Interviewer: The target is a tail fiber assembly protein, with this sequence: MSNIYIDWSKMVTAEMKEAEADAKLLIAVEAELTIRRLEADKAISPLQDAVDLEMATPEEAALLTEWKRYRVYLSRVPQQVGYHKVITWPEKPVDA

The starting antibody Fv, its heavy (HC) and light (LC) chains each numbered sequentially, is: VH: QVQLVQSGAEVKKPGASVKVSCKGSGYTFTSDFMHWVRQAPGQRLEWIGEIDPEVGVAYYNQKFKGRVTLTVDISASTAYMELSSLRSEDTAVYYCARPDDDPDMVLLISVWGQGTLVTVSS VL: DVVMTQSPLSLPVTPGEPASISCRSSQSLLESKEPTYLNWYLQKPGQSPQLLIYGVSNRASGVPDRFSGSGSGTDFTLKISRVEAEDVGVYYCMQEGIKLMTFGQGTKVEIK

Predicted starting complex, target first:
């Protein structure tokens, strides 16, 4: 009598399983976006200060531009073809 | 309210240089990249390059490398595109373009200048 | 470089009828090493280009809901559910990458 307590009203259809997996994927993607955005903001802050104070070297100015571009493409990730199931993450300026 | 107003038409001889200006108004000039695009008669639109006006860092389409220089004058809220060693195939309308200030459109090229006709002929 | 190919290149239309423009990329935009976006522009006669659709299917501010975009991979479509006289002009698709932007040849839409 191994299945006497199975609640058949909780039987999950293939469509319901797919929807649950999709929702979990979206949560994970949004978390990754948050992590990457915080990293970008942390990298940008001191470079922006250097530019604002007219203390930036040419190398710091170029790096600021690259981090700002990275942050822009992070904000565009939800607009990618295939989002949120297929994502092309922008390359971090310092990972080249 | 964002507006880009370009300098007037130019007629140049082969081998000369041209410098097209693009004055922005209605927004913070340094808030976003300025792009340059051209369209020769009967040809598709062609991206020339972009510049970060806050720091003056530019990126170029490889096709124009060595002949194009993008610059800005922040105090005048004006971007410049200079194209040297002009050829007849450089005859085109040149546009500046940038994103709107609409945060929902996330830095997309959406505001265009009126265009500047550059004619290269002997 | 990614080549964008539009069809048709000329599209005569009757007002009130639907219209459809195809754009095909030489490389899948899903397989790009860097983020890549597909946008649509309209250049009305005597005017600068204006953004219609960004990121395949998102309407730009102020663009009527009769315009819609769809597609994935290499094949993209702009549809106008009911063409109006003000919709004449040249429509361009554009692939936007990090350091390169490429436009299709354009599709001239005109009233029959």
């Amino acid at each position: 009598m191994s299945n006497i307590y199975i609640d058949w009203s909780k039987m999950v259809t293939a469509e319901m399983k797919e929807a649950e997996a999709d929702a979990k994927l979206l949560i994970a993607v949004e978390a990754e976006l948050t992590i990457r955005r915080l990293e970008a903001d942390k990298a940008i802050s001191p470079l922006q200060d250097a530019v604002d104070l007219e203390m930036a070297t040419p190398e710091e100015a170029a790096l600021l531009t690259e981090w700002k571009r990275y942050r822009v493409y992070l904000s565009r990730v939800p607009q990618q073809v295939g989002y949120h199931k297929v994502i092309t993450w922008p390359e971090k300026p310092v990972d080249a | 309210q964002v507006q880009l107003v370009q300098s007037g038409a130019e007629v140049k001889k082969p081998g000369a240089s041209v410098k097209v200006s693009c004055k922005g108004s209605g927004y913070t000039f340094t808030s976003d990249f300025m792009h340059w695009v051209r369209q020769a008669p009967g040809q598709r639109l062609e991206w020339i390059g972009e510049i970060d006006p806050e720091v003056g860092v530019a990126y170029y389409n490889q096709k124009f490398k060595g002949r194009v220089t993008l610059t800005v004058d922040i105090s005048a809220s004006t971007a410049y595109m200079e194209l040297s060693s002009l050829r007849s195939e450089d005859t085109a309308v040149y546009y500046c373009a940038r994103p709107d200030d609409d945060p929902d459109m996330v830095l997309l090229i959406s505001v265009w200048g009126q265009g500047t006709l550059v004619t290269v002929s002997s | 470089d990614v080549v964008m190919t539009q069809s048709p290149l000329s599209l005569p239309v009757t007002p009130g009828e639907p219209a459809s423009i195809s754009c095909r990329s030489s490389q899948s935009l899903l397989e790009s090493k860097e983020p890549t976006y597909l946008n649509w522009y309209l250049q009305k006669p005597g005017q600068s280009p204006q953004l219609l659709i960004y990121g395949v299917s998102n309407r730009a501010s102020g663009v009527p809901d009769r315009f819609s975009g769809s597609g994935s991979g290499t094949d993209f479509t702009l549809k106008i559910s009911r063409v109006e006289a003000e919709d004449v002009g040249v429509y361009y698709c554009m692939q936007e990458g990090i350091k390169l932007m490429t436009f299709g040849q354009g599709t001239k839409v005109e009233i029959k």

Designer: Every structure and outcome here comes from comparing computed models, not from measurement.

Interviewer: What does HC L107G do in round one?

Designer: It is predicted to be advantageous and becomes the template, the design that further mutations build on. In CDR-H3, leucine rests against target V72 and makes a backbone hydrogen bond to target R76. Glycine only grazes them, but HC V106 now meets that valine and HC L108 that arginine. Removing the side chain may let its neighbours settle closer.

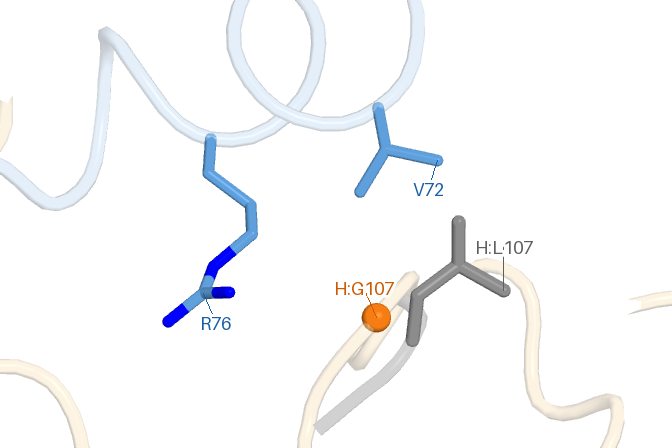
HC L107G is shown beside target V72 and R76, with the old side chain gray, the new residue orange and target residues blue. Only one of the repeated predictions is pictured each time, with dashes for its possible hydrogen bonds; the discussion ignores those that don't recur across predictions.

Interviewer: What about LC K33E, V56E and E96T together?

Designer: Predicted affinity is far lower, so the template stays. There, LC K33 skims target T88, LC V56 lies against target V81, and LC E96 forms a salt bridge with target R76. The variant has no reliable placement. Losing the bridge or putting charge beside a hydrophobic residue could each be costly.

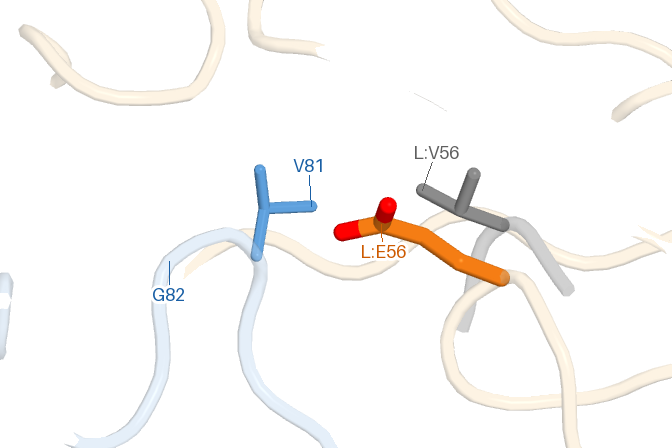
LC V56E is shown with target V81 and G82.

Interviewer: Round three pairs HC V57A with LC I98V. How does it fare?

Designer: The pair is predicted to be tolerated, with no real gain, and is not kept. Alanine gives up the packing against target A61 and A62, while LC V98 meets target Y73 as isoleucine does. Both sites seem to accept some trimming.

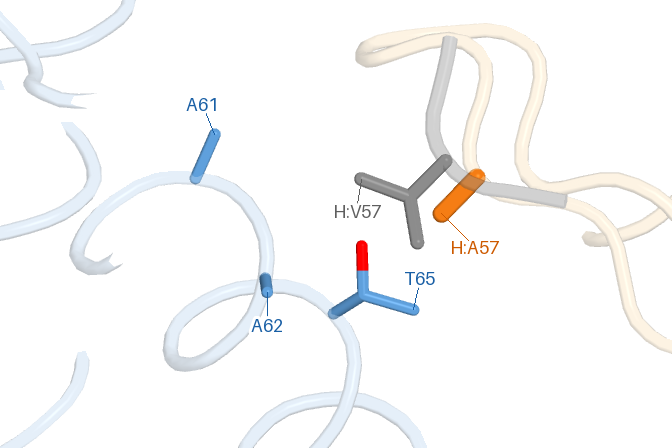
HC V57A appears with target A61, A62 and T65.

Interviewer: And HC L108V alone?

Designer: The predicted effect is neutral, leaving the template unchanged. Leucine leans on target R76, whereas the shorter valine hardly reaches it or target Q79. That packing appears dispensable.

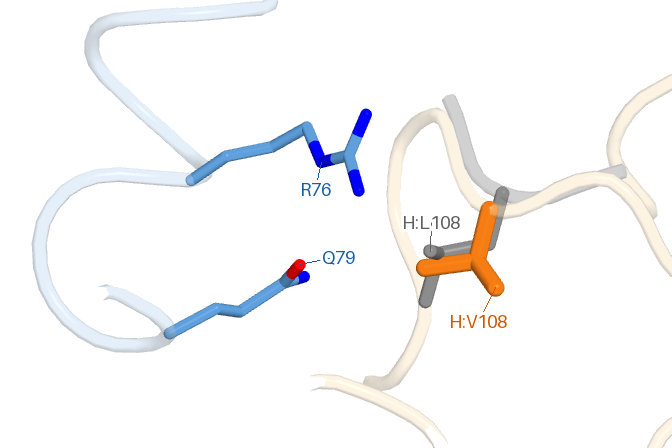
HC L108V is drawn beside target R76 and Q79.

Interviewer: Round five combines HC L108V with LC G97T and I98P. What happens?

Designer: The modelled interaction gets much stronger, and all three enter the template. In CDR-L3, proline keeps the contact with target Y73 and adds a backbone hydrogen bond to target R69, although threonine loses glycine's backbone bond to that tyrosine. HC V106 gains a backbone bond to target Q79. Since HC L108V alone is neutral, the LC pair probably matters, perhaps by stiffening the loop in a suitable shape, but neither mutation is isolated.

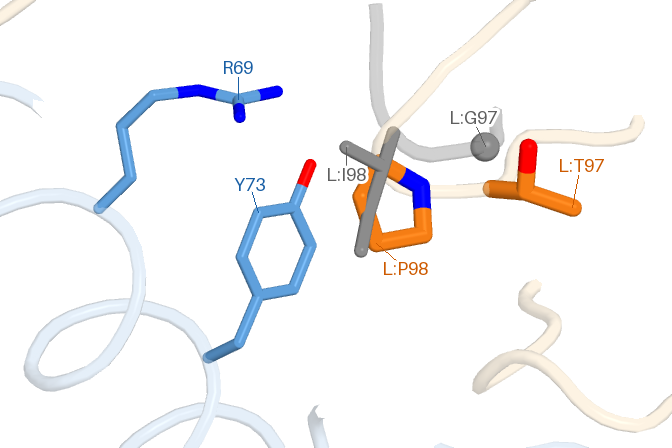
LC I98P and G97T are shown with target R69 and Y73.

Interviewer: What comes of HC V108L with LC T36S?

Designer: It underperforms in silico and is dropped. Leucine regains its packing against target R76, but serine lacks threonine's backbone pairing with target V81, and HC V106 loses its backbone bonds to target R76 and Q79. Round four casts some suspicion on the serine, though the template has changed since then.

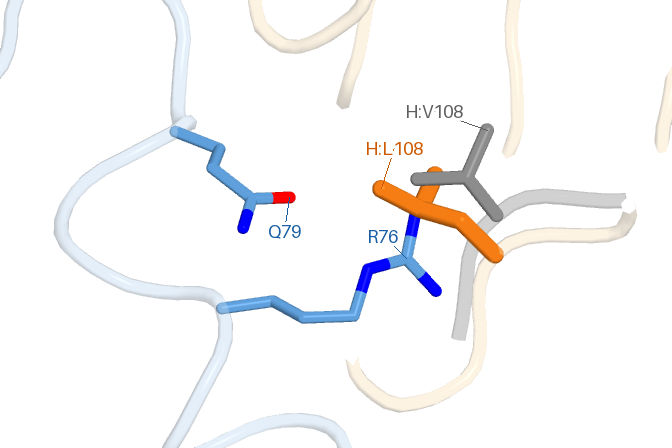
HC V108L appears alongside target R76 and Q79.

Interviewer: Round seven is LC G55R. What is the result?

Designer: This is predicted to be severely damaging, so glycine stays. It sits in CDR-L2, just brushing target Q79. The arginine variant cannot be placed with confidence; my inference is that a long, charged side chain finds no room here.

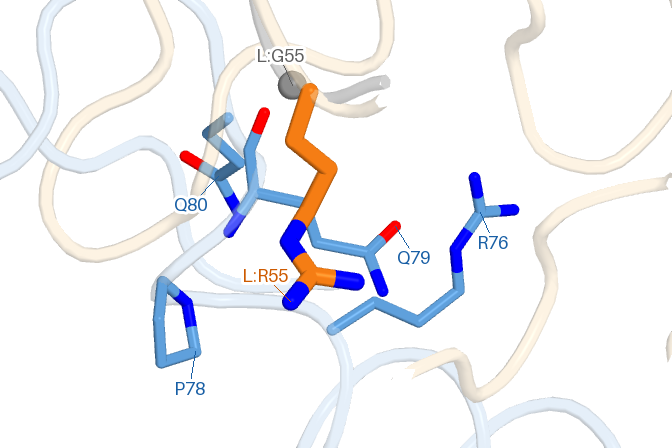
LC G55R is overlaid on the template's pose, with target R76, P78, Q79 and Q80.

Interviewer: How does HC V108Q compare?

Designer: Predicted affinity is lower, and valine is retained. Glutamine hydrogen-bonds to target Q79, which valine scarcely reaches, but HC V106 loses its backbone bond to that same residue. CDR-L1 also loses packing against target Q80 and V86. Other hydrogen bonds appear, so the contacts do not fully explain the decline.

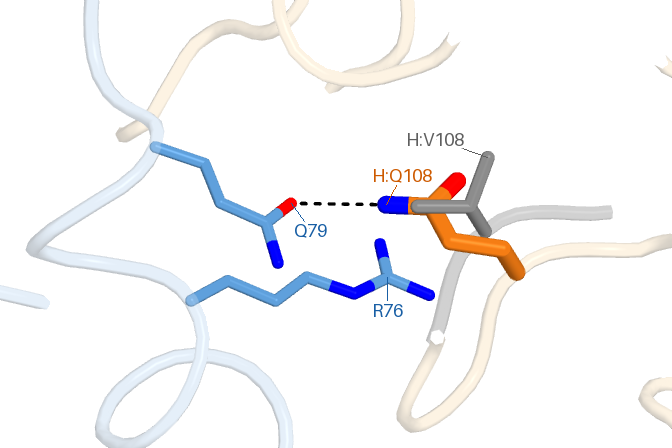
HC V108Q is shown with target R76 and Q79.

Interviewer: Round nine brings HC V55L and LC Y37V. How do they do?

Designer: The modelled interaction gets weaker, and neither is kept. Leucine extends the CDR-H2 contact from target V51 and A61 to L64 and T65 as well. However, valine at LC 37 no longer reaches target Y73 and R76 as the tyrosine ring does. Losing that broad surface may outweigh the added packing, though the mutations are not separated.

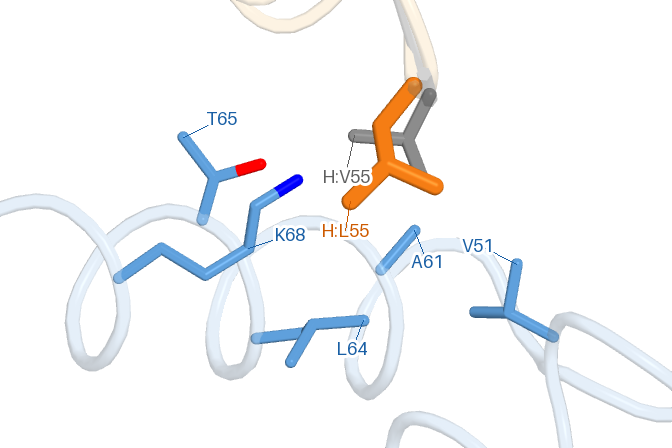
HC V55L is drawn among target V51, A61, L64, T65 and K68.

Interviewer: What about LC L30I, T97G and P98V?

Designer: Their predicted effect is negative, so the template stands. Isoleucine touches target V81 and V86 just as leucine does, and LC 97 stays marginal to target Y73. Valine keeps proline's contact with that tyrosine but lacks its backbone bond to target R69. This fits the idea that a stiffer CDR-L3 helps, without clearing LC L30I.

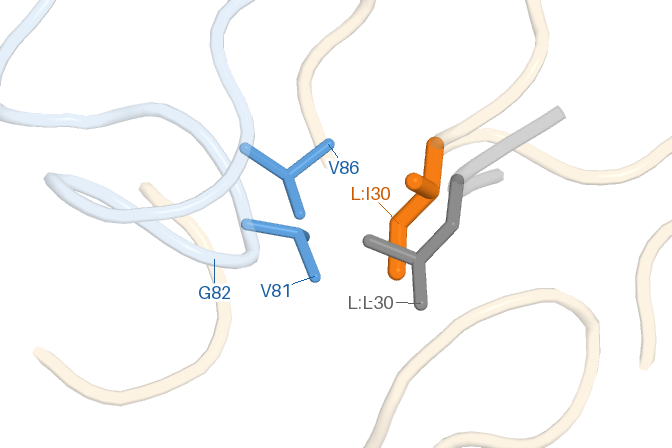
LC L30I appears with target V81, G82 and V86.

Interviewer: Round eleven is LC E96P. What does it do?

Designer: It underperforms heavily in silico and is discarded. Glutamate pairs with the positive charge of target R76, which proline cannot do, and no dependable pose emerges. The salt bridge looks important, consistent with round two, although proline could also distort the loop.

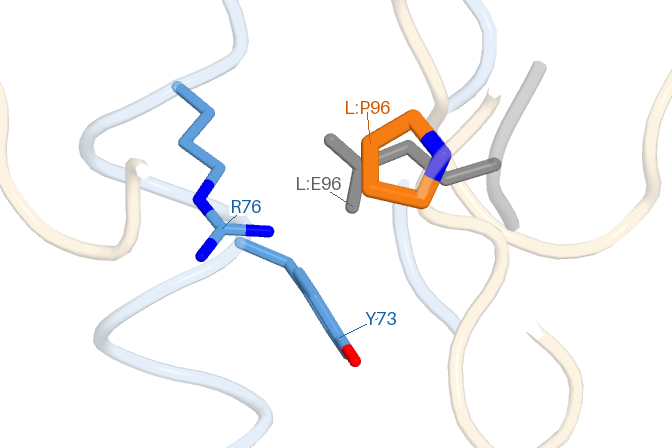
LC E96P is shown beside target Y73 and R76.

Interviewer: And HC V55W and V108W with LC E34H?

Designer: Predicted affinity is much lower, and none is carried forward. In the template, HC V55 nestles against target V51 and A61, HC V108 skirts target R76 and Q79, and LC E34 grazes target T88. The new contacts are too uncertain to read. Crowding by the tryptophans is plausible, but the histidine may contribute.

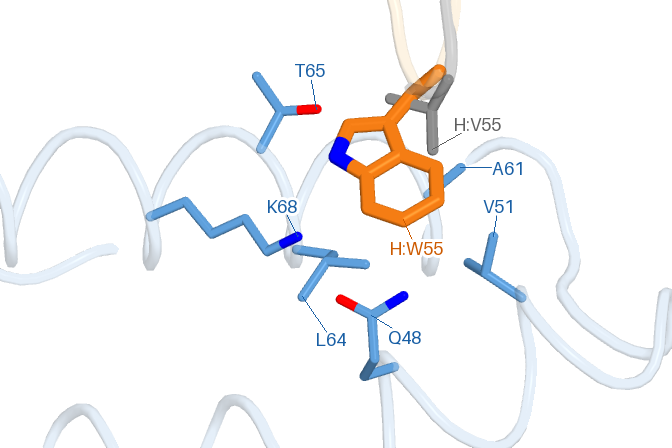
HC V55W is drawn with target Q48, V51, A61, L64, T65 and K68.

Interviewer: What happens with LC T36I in round thirteen?

Designer: The modelled interaction is about as strong as before, and threonine stays. Its backbone hydrogen bond to target V81 disappears, and isoleucine makes no lasting contact. Gains elsewhere, including LC P35 against target Y73, may compensate. Losing that bond therefore seems insufficient to explain round six.

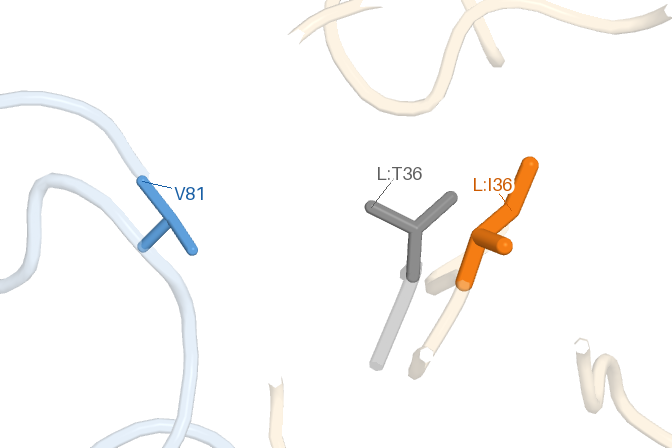
LC T36I is shown near target V81.

Interviewer: How about HC F33A and V57L with LC P98V?

Designer: The predicted effect is strongly negative, so the template holds. There, HC F33 covers target T65 and R69, HC V57 touches target T65, and LC P98 engages target R69 and Y73. The variant has no trustworthy pose. Stripping an aromatic ring from this helix face is a plausible cost, but blame cannot be assigned to one mutation.

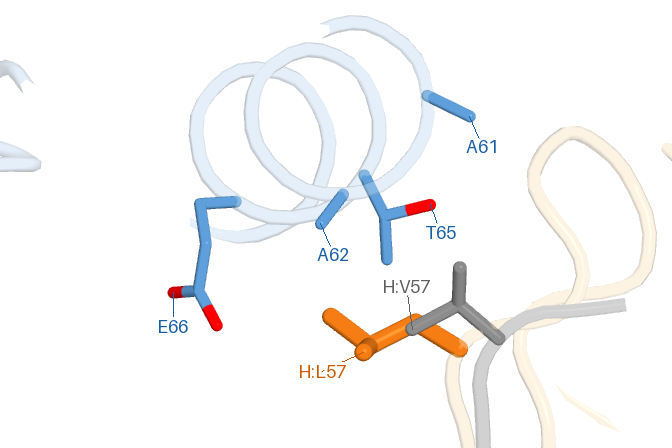
HC V57L is overlaid on the template's pose, with target A61, A62, T65 and E66.

Interviewer: Round fifteen pairs HC M105L with LC Y37F. How does it fare?

Designer: It outperforms the template in silico, and both mutations are kept. Phenylalanine preserves tyrosine's packing against target Y73, R76, Q79 and Q80, so the hydroxyl seems unnecessary. HC 105 goes from brushing target Q79 to having no stable contact, and the backbone bond to target R76 passes from HC V106 to HC G107. These shifts do not clearly explain the gain or credit either mutation.

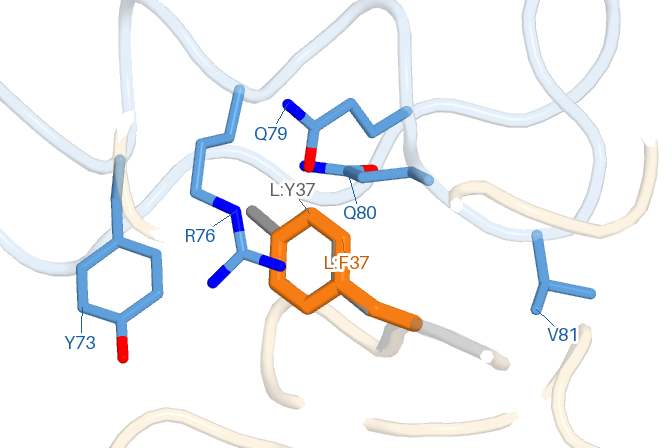
LC Y37F appears with target Y73, R76, Q79, Q80 and V81.

Interviewer: Which design ranks highest overall?

Designer: That one, with predicted affinity far higher than the start's. It carries HC M105L, L107G and L108V, plus LC Y37F, G97T and I98P: VH: QVQLVQSGAEVKKPGASVKVSCKGSGYTFTSDFMHWVRQAPGQRLEWIGEIDPEVGVAYYNQKFKGRVTLTVDISASTAYMELSSLRSEDTAVYYCARPDDDPDLVGVISVWGQGTLVTVSS VL: DVVMTQSPLSLPVTPGEPASISCRSSQSLLESKEPTFLNWYLQKPGQSPQLLIYGVSNRASGVPDRFSGSGSGTDFTLKISRVEAEDVGVYYCMQETPKLMTFGQGTKVEIK

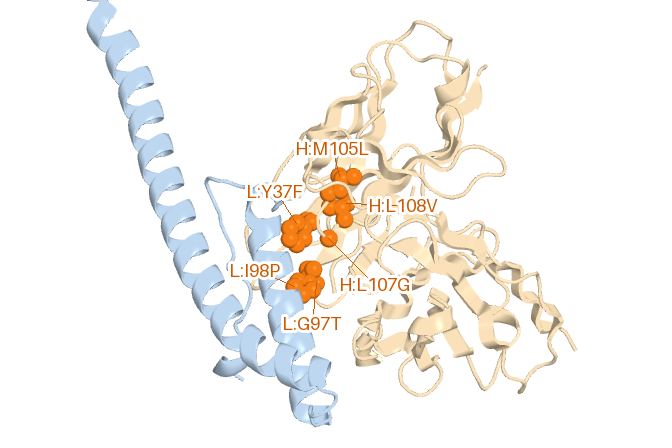
The whole final complex is shown with the target pale blue, the binder pale orange and side chains that differ from the start as orange spheres.

Interviewer: So what does this target want from a binder?

Designer: The predictions favor acidic partners for its basic helical residues: LC E96 for target R76, HC E50 for target R69, and HC D52 and E54 for target K68. Of these, only LC E96 is probed by mutation. They also favor aromatic rings alongside, with HC F33 and Y59 over target T65 and R69, and LC F37 spanning target Y73, R76, Q79 and Q80. Modest hydrophobic side chains complete the modelled interface, with LC L30 and V56 at target V81, and HC V55 at target V51 and A61.

In the loops, the models prefer glycine at HC 107, valine over glutamine at HC 108, and threonine with proline at LC 97 and 98. They argue against arginine in place of LC G55 and against proline in place of LC E96. Less certainly, because those mutations come in groups, they disfavor removing the rings at HC 33 and LC 37, placing charge beside target V81, and putting tryptophan at HC 55 and 108.